# Tuning a minibinder against 3-hydroxybutyryl-CoA dehydrogenase

The target is 3-hydroxybutyryl-CoA dehydrogenase from Chlamydomonadales, or possibly one domain of it. The site spans helices and loops, mixing positively charged side chains with polar and hydrophobic patches.

Target sequence: MLPSTVGVIGGGQMGWGIAQVIASRGMNVLLNDTNPLALERGLGQLKKALERLVKKDSMLPDDAAATLGRIHTSHNGLESVRGADFIIEAVAEDEALKKEVFRKLDRATRVETILASNTSSISITRLASVTSKPHRVVGMHFMHPAPVVPLVELAKGMHTSQQTYEAARSLAESLGKSVCVSQDRPGFLVYRLLMPLVNEAFFLLSENVGSAEDIDRSMRLGTNMQLGPLRMADNIGLDTCLSIMRTLHSQFADSKYRPCPLLVQYVDAGLLGAKSGRGVFQHDAGSGGDKQHASQPHLNLTMMPNNKMPNNQFHQHNNN

The starting minibinder, 64 residues long: MSKELQKILDRAAKAGFSDDQLEDLANYFEFLYNASKGDYDLAIAQLYTDLEEHLEDGIPIFQI

A model of the two together, with the target as the first chain:
């Protein structure tokens, strides 16, 4: 039932995190990315992370060595994952790219091999339609960081067999994950709730209903969120938030998902959040004290869009 | 605050994180700790990894 070898496609943060959690549970991983530098960077980071655990006596040196030894990287075509019983695709969230990867995987793997996508927004049914085995295609969405976050969202496409779903569920549970089931709809559960919340926070900001700080403080105090929606958006990246909203808007053809024009304007101006130094809030530590508070009275009262702030944020499972 | 978390926060402060960003980072550690069901050393190792990737490559620390 559990696969002995799992293929992971994509050597970004998510792909390496998925590889780590799988290898730490005793399965072999065939990790593929076309960019050998992504593979080298991820391996270096994993080695450092495991070394820290060994130094703290939280992991035996033999277990760290075994985990590393189960991960086999390749930047050569997808024949490198032919031996996998189960494949998780975690490349960039681009439908054309994922379709191409799924076409190649269909040709490169055995007929019985399960093909899962880590997509949060792209139709599993549509990805399956480019394969000869749509009944073996399933959505399996991990959250960052994959070794730590206990959630996996599973989604069945129109043709996904019950046997394929049960295999994906069993794999996720063997990794210590709690499975939440979603239908094959854009954004599944988490993004479908979270991104419209962020988008509405931008509408509040654009309408001067409240300052950016008051919007976020009200949500933190009123709901026990660890960060408010605007700091959360800055931490995720405003370009990422906009991309997800555009996907929801186009897929549902419903104006309630229209991206807030202010969000679009921030992205057009290069105010992407924490990663650009500024978004809704100021994130540069050295950019002067008066500008470090995002949207304090002068910024909000003037409706200035040229504020740049980087950072990342998550809601907590604990509501203290 | 633990000595390991304080070392990470000190490193971030030296790299230019504001007080607000340091608070966000401490909250992120709390998230990692709770999500890992109290695995302190895993949460610390992950926090170091995310901070290093941010400092070296500009990757956002907090992603969904």
């Amino acid at each position: 039932m559990l696969p002995s070898t799992v293929g992971v496609i994509g050597g970004g943060q998510m792909g390496w995190g998925i590889a780590q959690v799988i290898a730490s549970r005793g399965m072999n991983v065939l990790l593929n990315d076309t960019n050998p530098l992504a593979l080298e960077r991820g391996l270096g980071q994993l080695k450092k992370a495991l070394e820290r655990l060994v130094k703290k006596d939280s992991m035996l040196p033999d277990d760290a060595a075994a985990t590393l030894g189960r991960i086999h990287t390749s930047h050569n075509g997808l024949e490198s994952v032919r031996g996998a019983d189960f494949i998780i695709e975690a490349v960039a969230e681009d439908e054309a790219l994922k379709k191409e990867v799924f076409r190649k995987l269909d040709r490169a793997t055995r007929v019985e091999t399960i093909l899962a996508s880590n997509t949060s927004s792209i139709s599993i049914t549509r990805l399956a339609s480019v394969t000869s085995k749509p009944h073996r295609v399933v959505g399996m969405h991990f959250m960052h960081p994959a070794p730590v976050v206990p959630l996996v969202e599973l989604a069945k496409g129109m043709h996904t067999s019950q046997q394929t779903y049960e295999a994906a569920r069993s794999l996720a549970e063997s990794l210590g994950k709690s499975v939440c089931v979603s239908q094959d709809r854009p954004g599944f559960l988490v993004y479908r709730l979270l991104m419209p919340l962020v988008n509405e926070a931008f509408f509040l900001l654009s309408e001067n209903v409240g300052s950016a700080e008051d919007i976020d403080r009200s949500m933190r105090l009123g709901t026990n969120m660890q960060l408010g929606p605007l700091r959360m958006a800055d931490n995720i990246g405003l370009d990422t938030c906009l991309s997800i909203m555009r996907t929801l808007h186009s897929q549902f053809a419903d104006s309630k998902y229209r991206p807030c024009p202010l969000l679009v304007q921030y992205v057009d101006a290069g105010l992407l959040g924490a990663k650009s130094g500024r978004g809704v809030f100021q994130h540069d530590a050295g950019s002067g004290g008066d500008k470090q508070h995002a949207s304090q009275p002068h910024l909000n009262l003037t409706m200035m869009p040229n504020n740049k702030m980087p950072n990342n944020q998550f809601h907590q499972h604990n509501n203290n | 605050m633990s000595k390991e978390l304080q070392k990470i926060l000190d490193r971030a402060a030296k790299a230019g994180f504001s007080d607000d960003q340091l608070e966000d980072l401490a909250n992120y550690f709390e998230f990692l700790y709770n999500a890992s069901k109290g695995d302190y050393d895993l949460a610390i190792a992950q926090l170091y990894t995310d901070l290093e990737e941010h400092l070296e490559d500009g990757i956002p620390i907090f992603q969904i």

All structures and effects on binding described here are computed from models of the complex, not measured. Each round makes one or two swaps in the binder and compares the result with the running best, which is replaced only when the prediction improves.

## Round 1: D24W and E53H

What happens when acids in the binder's second and third helices become aromatic?

Prediction: D24W with E53H is expected to reduce affinity. Binder D24 only grazes the target, whereas W24 lies against target R231 and N235 and hydrogen-bonds to N235. H53 keeps the glutamate's contacts with target Q13 and Q45. The binder shifts and its I64 leaves target M143, which may offset the local gain. The starting design stays.

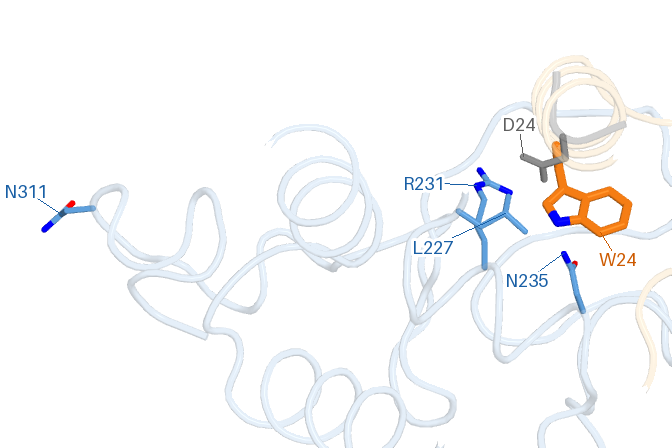
D24W, with the old side chain gray, the new one orange, and target L227, R231, N235 and N311 blue. Each close-up shows one of several predicted models, with close polar atoms joined by dashes; the text follows the consensus of the predictions, so the two can differ.

## Round 2: F31L

How does leucine compare with phenylalanine in the second helix?

Prediction: F31L is expected to reduce affinity. The ring rests on target V149 and F314, while leucine meets target Q226 instead. The smaller side chain probably covers this hydrophobic patch less well, and F31 stays.

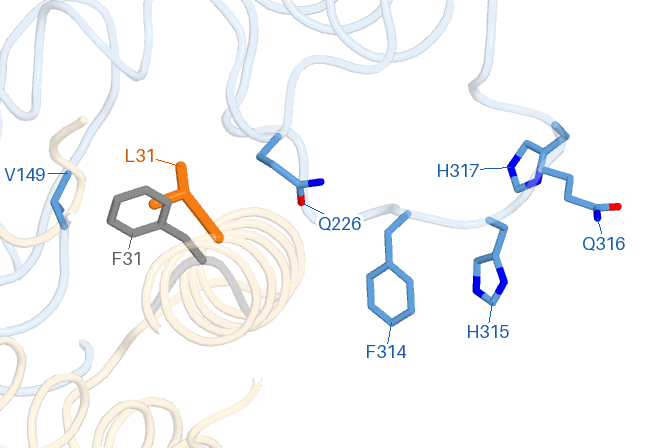
F31L near target V149, Q226 and F314.

## Round 3: P60K

What does lysine do in place of proline in the binder's tail?

Prediction: Reduced affinity is expected from P60K. Proline sits against target K275. Lysine adds hydrogen bonds to target T240 and the I236 backbone, but puts a positive charge beside K275. Repulsion, or the loss of proline's rigidity, may outweigh those bonds. The swap is dropped.

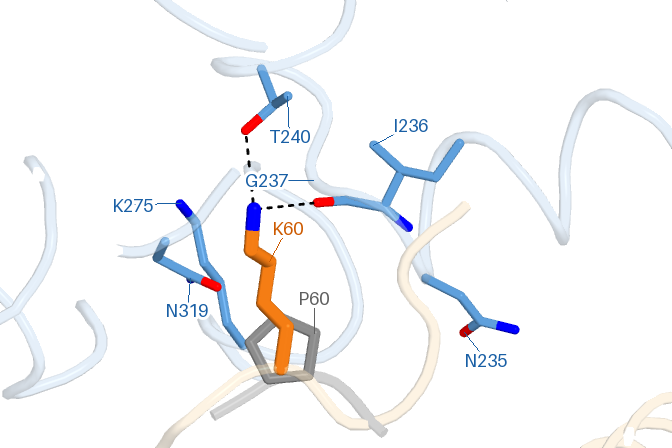
P60K near target I236, T240 and K275.

## Round 4: F62Q

What follows when the tail's phenylalanine becomes glutamine?

Prediction: F62Q is expected to leave affinity about the same. Binder F62 touches target N235, N312, Q313 and F314, while glutamine just brushes N235. Binder D50 also loses its hydrogen bond to target H144. The contacts do not explain why these losses cost so little. The running best is unchanged.

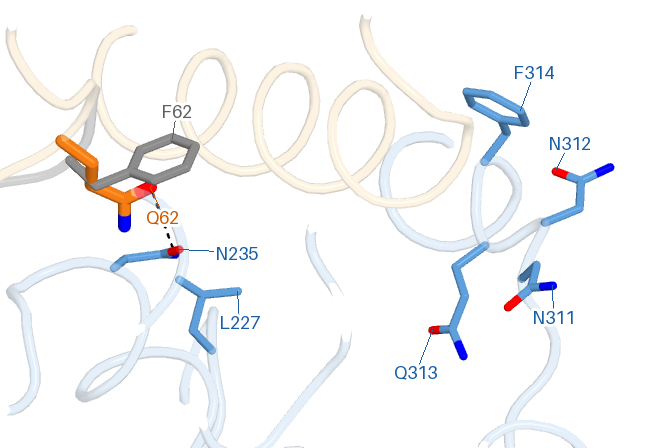
F62Q near target N235, N312, Q313 and F314.

## Round 5: D57H and F62Y

What about tyrosine there, together with histidine in the third helix?

Prediction: D57H with F62Y is expected to enhance affinity greatly. H57 settles against target R41, which aspartate hardly reaches. Y62 keeps target N235 but gives up N312, Q313 and F314, and binder I64 moves from target M143 to M195. Better packing at R41 or a reseated tail could be responsible, but neither swap is tested alone. Both enter the running best.

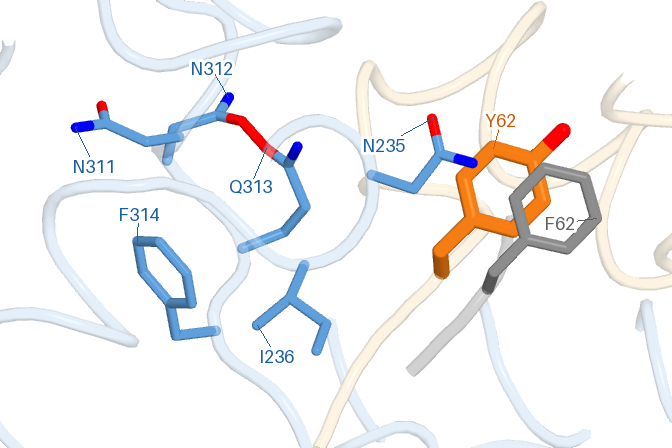
F62Y near target N235, I236 and F314.

## Round 6: A45V

How does a larger hydrophobic side chain fare at position 45 of the third helix?

Prediction: A45V is expected to enhance affinity. Alanine contacts only target L53, while valine also reaches A49 and R52, probably filling spare room against that target helix. Binder D41 gains a salt bridge to target K56 as well. V45 is carried forward.

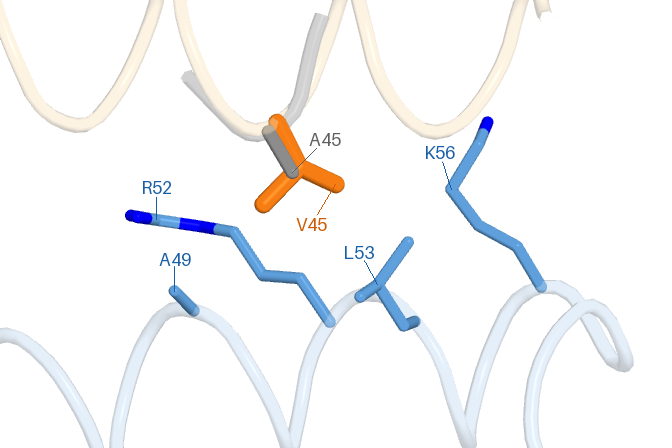
A45V near target A49, R52, L53 and K56.

## Round 7: I61T

What if a tail isoleucine becomes smaller and more polar?

Prediction: I61T is expected to reduce affinity. Isoleucine lightly touches target H144, and threonine has no lasting partner. Binder I59 also loses contact with target R41, so I61 may help position the tail. It stays.

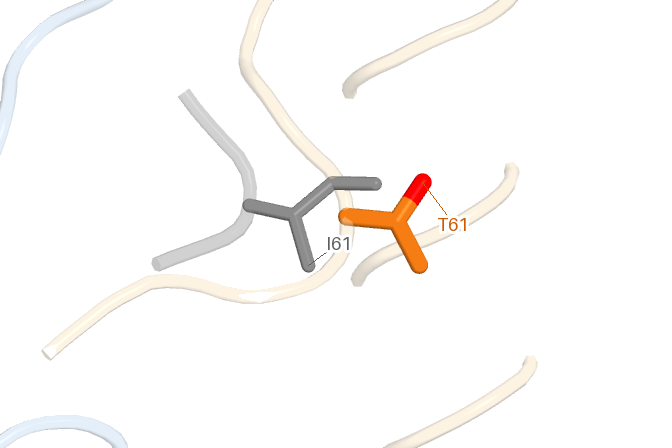
I61T, with no target residue close enough to be drawn.

## Round 8: Q46Y and E52D

What do a new ring and a shorter acid do to the third helix?

Prediction: Together, Q46Y and E52D are expected to reduce affinity. Y46 keeps glutamine's contacts with target P145 and V148, adding P147 and a hydrogen bond to Q20. D52 hydrogen-bonds to target Q45 and forms a salt bridge with K48 instead of R52. Losing the R52 bridge or accommodating the ring may be the cost. Neither swap is kept.

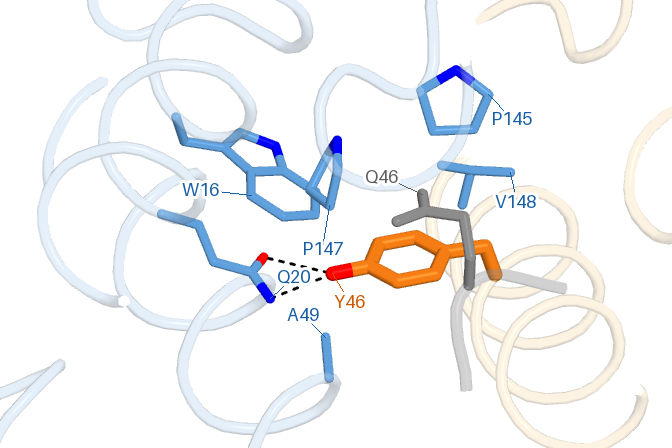
Q46Y near target Q20, P145, P147 and V148.

## Round 9: E23L

Does replacing a second-helix glutamate with leucine matter?

Prediction: With E23L, expected affinity is essentially unchanged. Neither side chain makes sustained contact with the target, which probably explains the result. E23 remains.

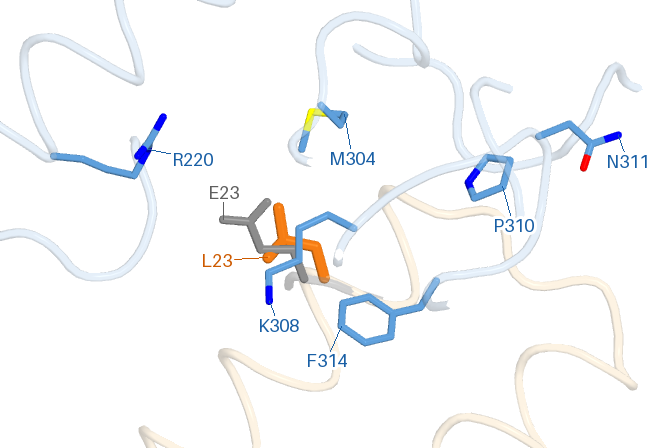
E23L with target R220, M304, K308 and N311.

## Round 10: Y40F and E52K

What comes of removing a hydroxyl and reversing a charge in the third helix?

Prediction: Y40F with E52K is expected to reduce affinity sharply. Position 40 loses only a glancing contact with target K56. Position 52 loses its salt bridge to target R52 and brings a positive charge near target K48. Bridges from binder D41 to target K56 and binder E56 to target K48 also vanish. The charge reversal is the likelier cause, though it is not isolated. Both swaps are dropped.

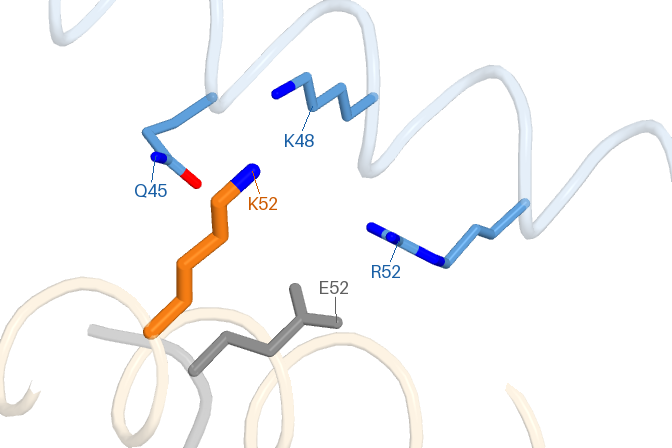
E52K near target Q45, K48 and R52.

## Round 11: D41E

What does lengthening an acid early in the third helix do?

Prediction: D41E is expected to reduce affinity. Both acids touch target K56 and S58 and form a salt bridge with K56, but only aspartate hydrogen-bonds to S58. Its shorter reach seems to suit this spot, and D41 stays.

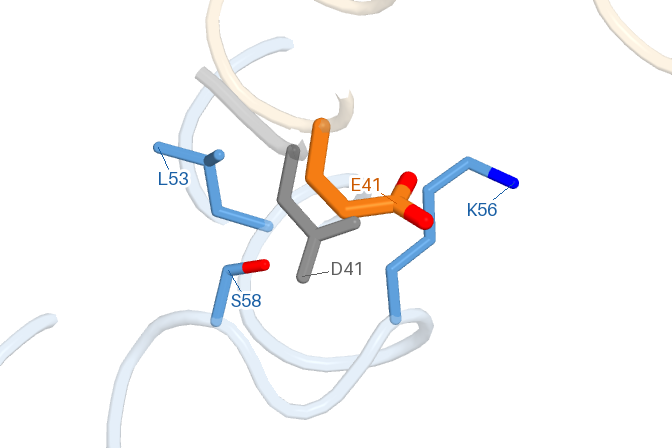
D41E near target L53, K56 and S58.

## Round 12: E23I and D41E

How does the same swap behave alongside isoleucine at position 23?

Prediction: A large reduction in affinity is expected from E23I with D41E. Position 23 still has no stable partner, while E41 now lacks both the hydrogen bond to target S58 and the salt bridge to K56. That further loss may explain the larger drop, though the contacts do not show how I23 contributes. The running best stands.

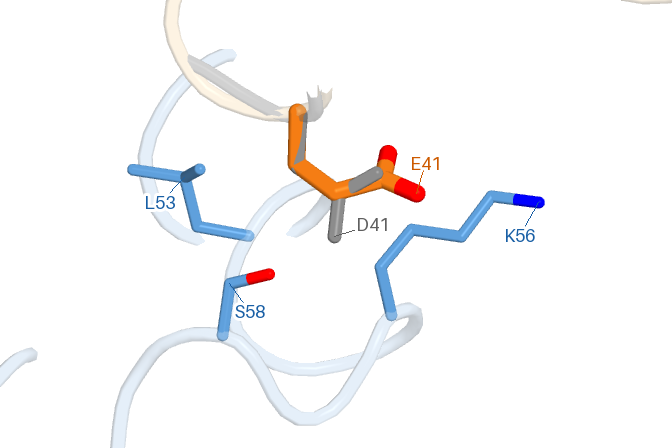
D41E with target L53, K56 and S58.

## Round 13: D10I

What happens when a first-helix aspartate turns hydrophobic?

Prediction: D10I is expected to make little difference to affinity. Neither residue engages the target consistently, so there is probably little to gain or lose. D10 remains.

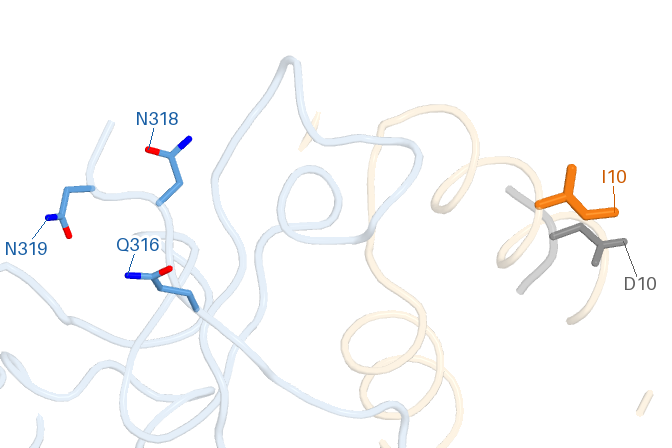
D10I with target Q316, N318 and N319.

## Round 14: E30K and E53M

What if glutamates in the second and third helices become lysine and methionine?

Prediction: E30K with E53M is expected to enhance affinity. Position 30 trades a faint contact with target Q226 for one with N311. In the running best, E53 touches target Q45 and forms a salt bridge with R41, whereas methionine lies against target Q13 and Q45. Binder D24, V45 and T49 gain packing against target R231, K56 and Q45, respectively. A closer fit may outweigh the lost bridge, but the credit cannot be divided. Both swaps are carried forward.

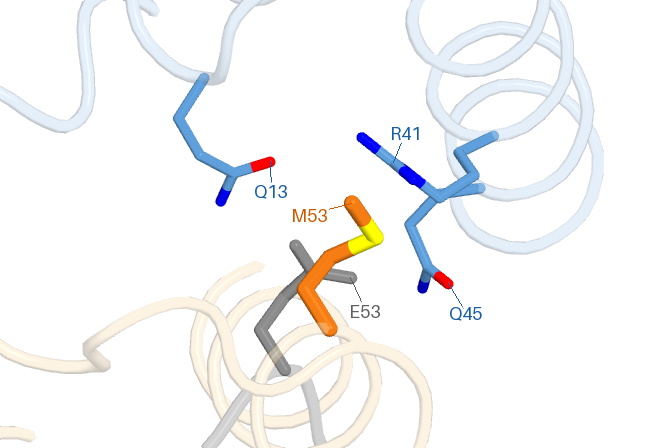
E53M near target Q13, R41 and Q45.

## Round 15: N27L and I61T

How does threonine in the tail fare when paired with leucine in the second helix?

Prediction: N27L and I61T together are expected to reduce affinity. Either residue at 27 only skims target Q226 and L227. T61 grazes target H144, as isoleucine does, and also Q13. Binder M53 and Q63 lose their packing against target Q13, and binder D24 loses its hydrogen bond to target N235. The result agrees with round 7, although N27L may contribute. Neither swap is kept.

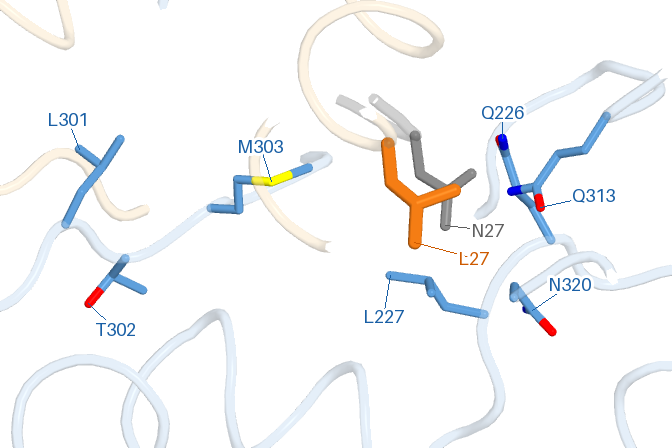
N27L near target Q226 and L227.

## The final design

The overall best comes from round 14 and carries E30K, A45V, E53M, D57H and F62Y. Its predicted affinity is far better than that of the start, and its interface is modelled with confidence.

Final sequence: MSKELQKILDRAAKAGFSDDQLEDLANYFKFLYNASKGDYDLAIVQLYTDLEMHLEHGIPIYQI

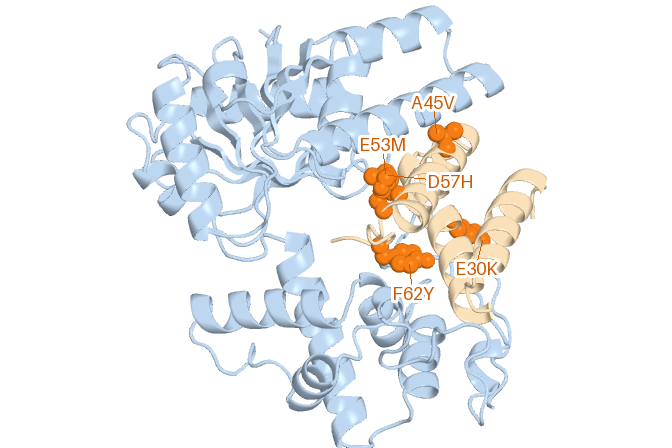
The final complex, with the target pale blue, the binder pale orange, and side chains that differ from the start as orange spheres.

## What this target wants from a binder

The predictions favor a third helix that offers acids to the target's basic residues: binder D41 to target K56, E52 to R52, and E56 to K48. Length appears to matter too, since aspartate at 41 also hydrogen-bonds to target S58. Among these acids, they favor valine at 45, covering target A49, R52 and L53. Methionine at 53 and histidine at 57 add packing, although each is supported only as half of a pair, as are K30 and Y62.

Elsewhere, hydrophobic binder residues F31, L32 and L42 cover the target loop bearing P145, V148 and V149, with a ring preferred to leucine at 31. Binder D20 and D24 meet target R231. In the tail, Y62 rests on target N235, and I64 sits among target Y191, M195, I236 and I244.

The predictions disfavor lysine at 60, threonine at 61 and a longer acid at 41. Both designs that alter E52 also fare worse, especially the one that reverses its charge. Hydrophobic swaps at 10 and 23, which lack steady target partners, bring no predicted gain. Because the binder shifts with every change, a new local contact is best judged together with what happens across the rest of the interface.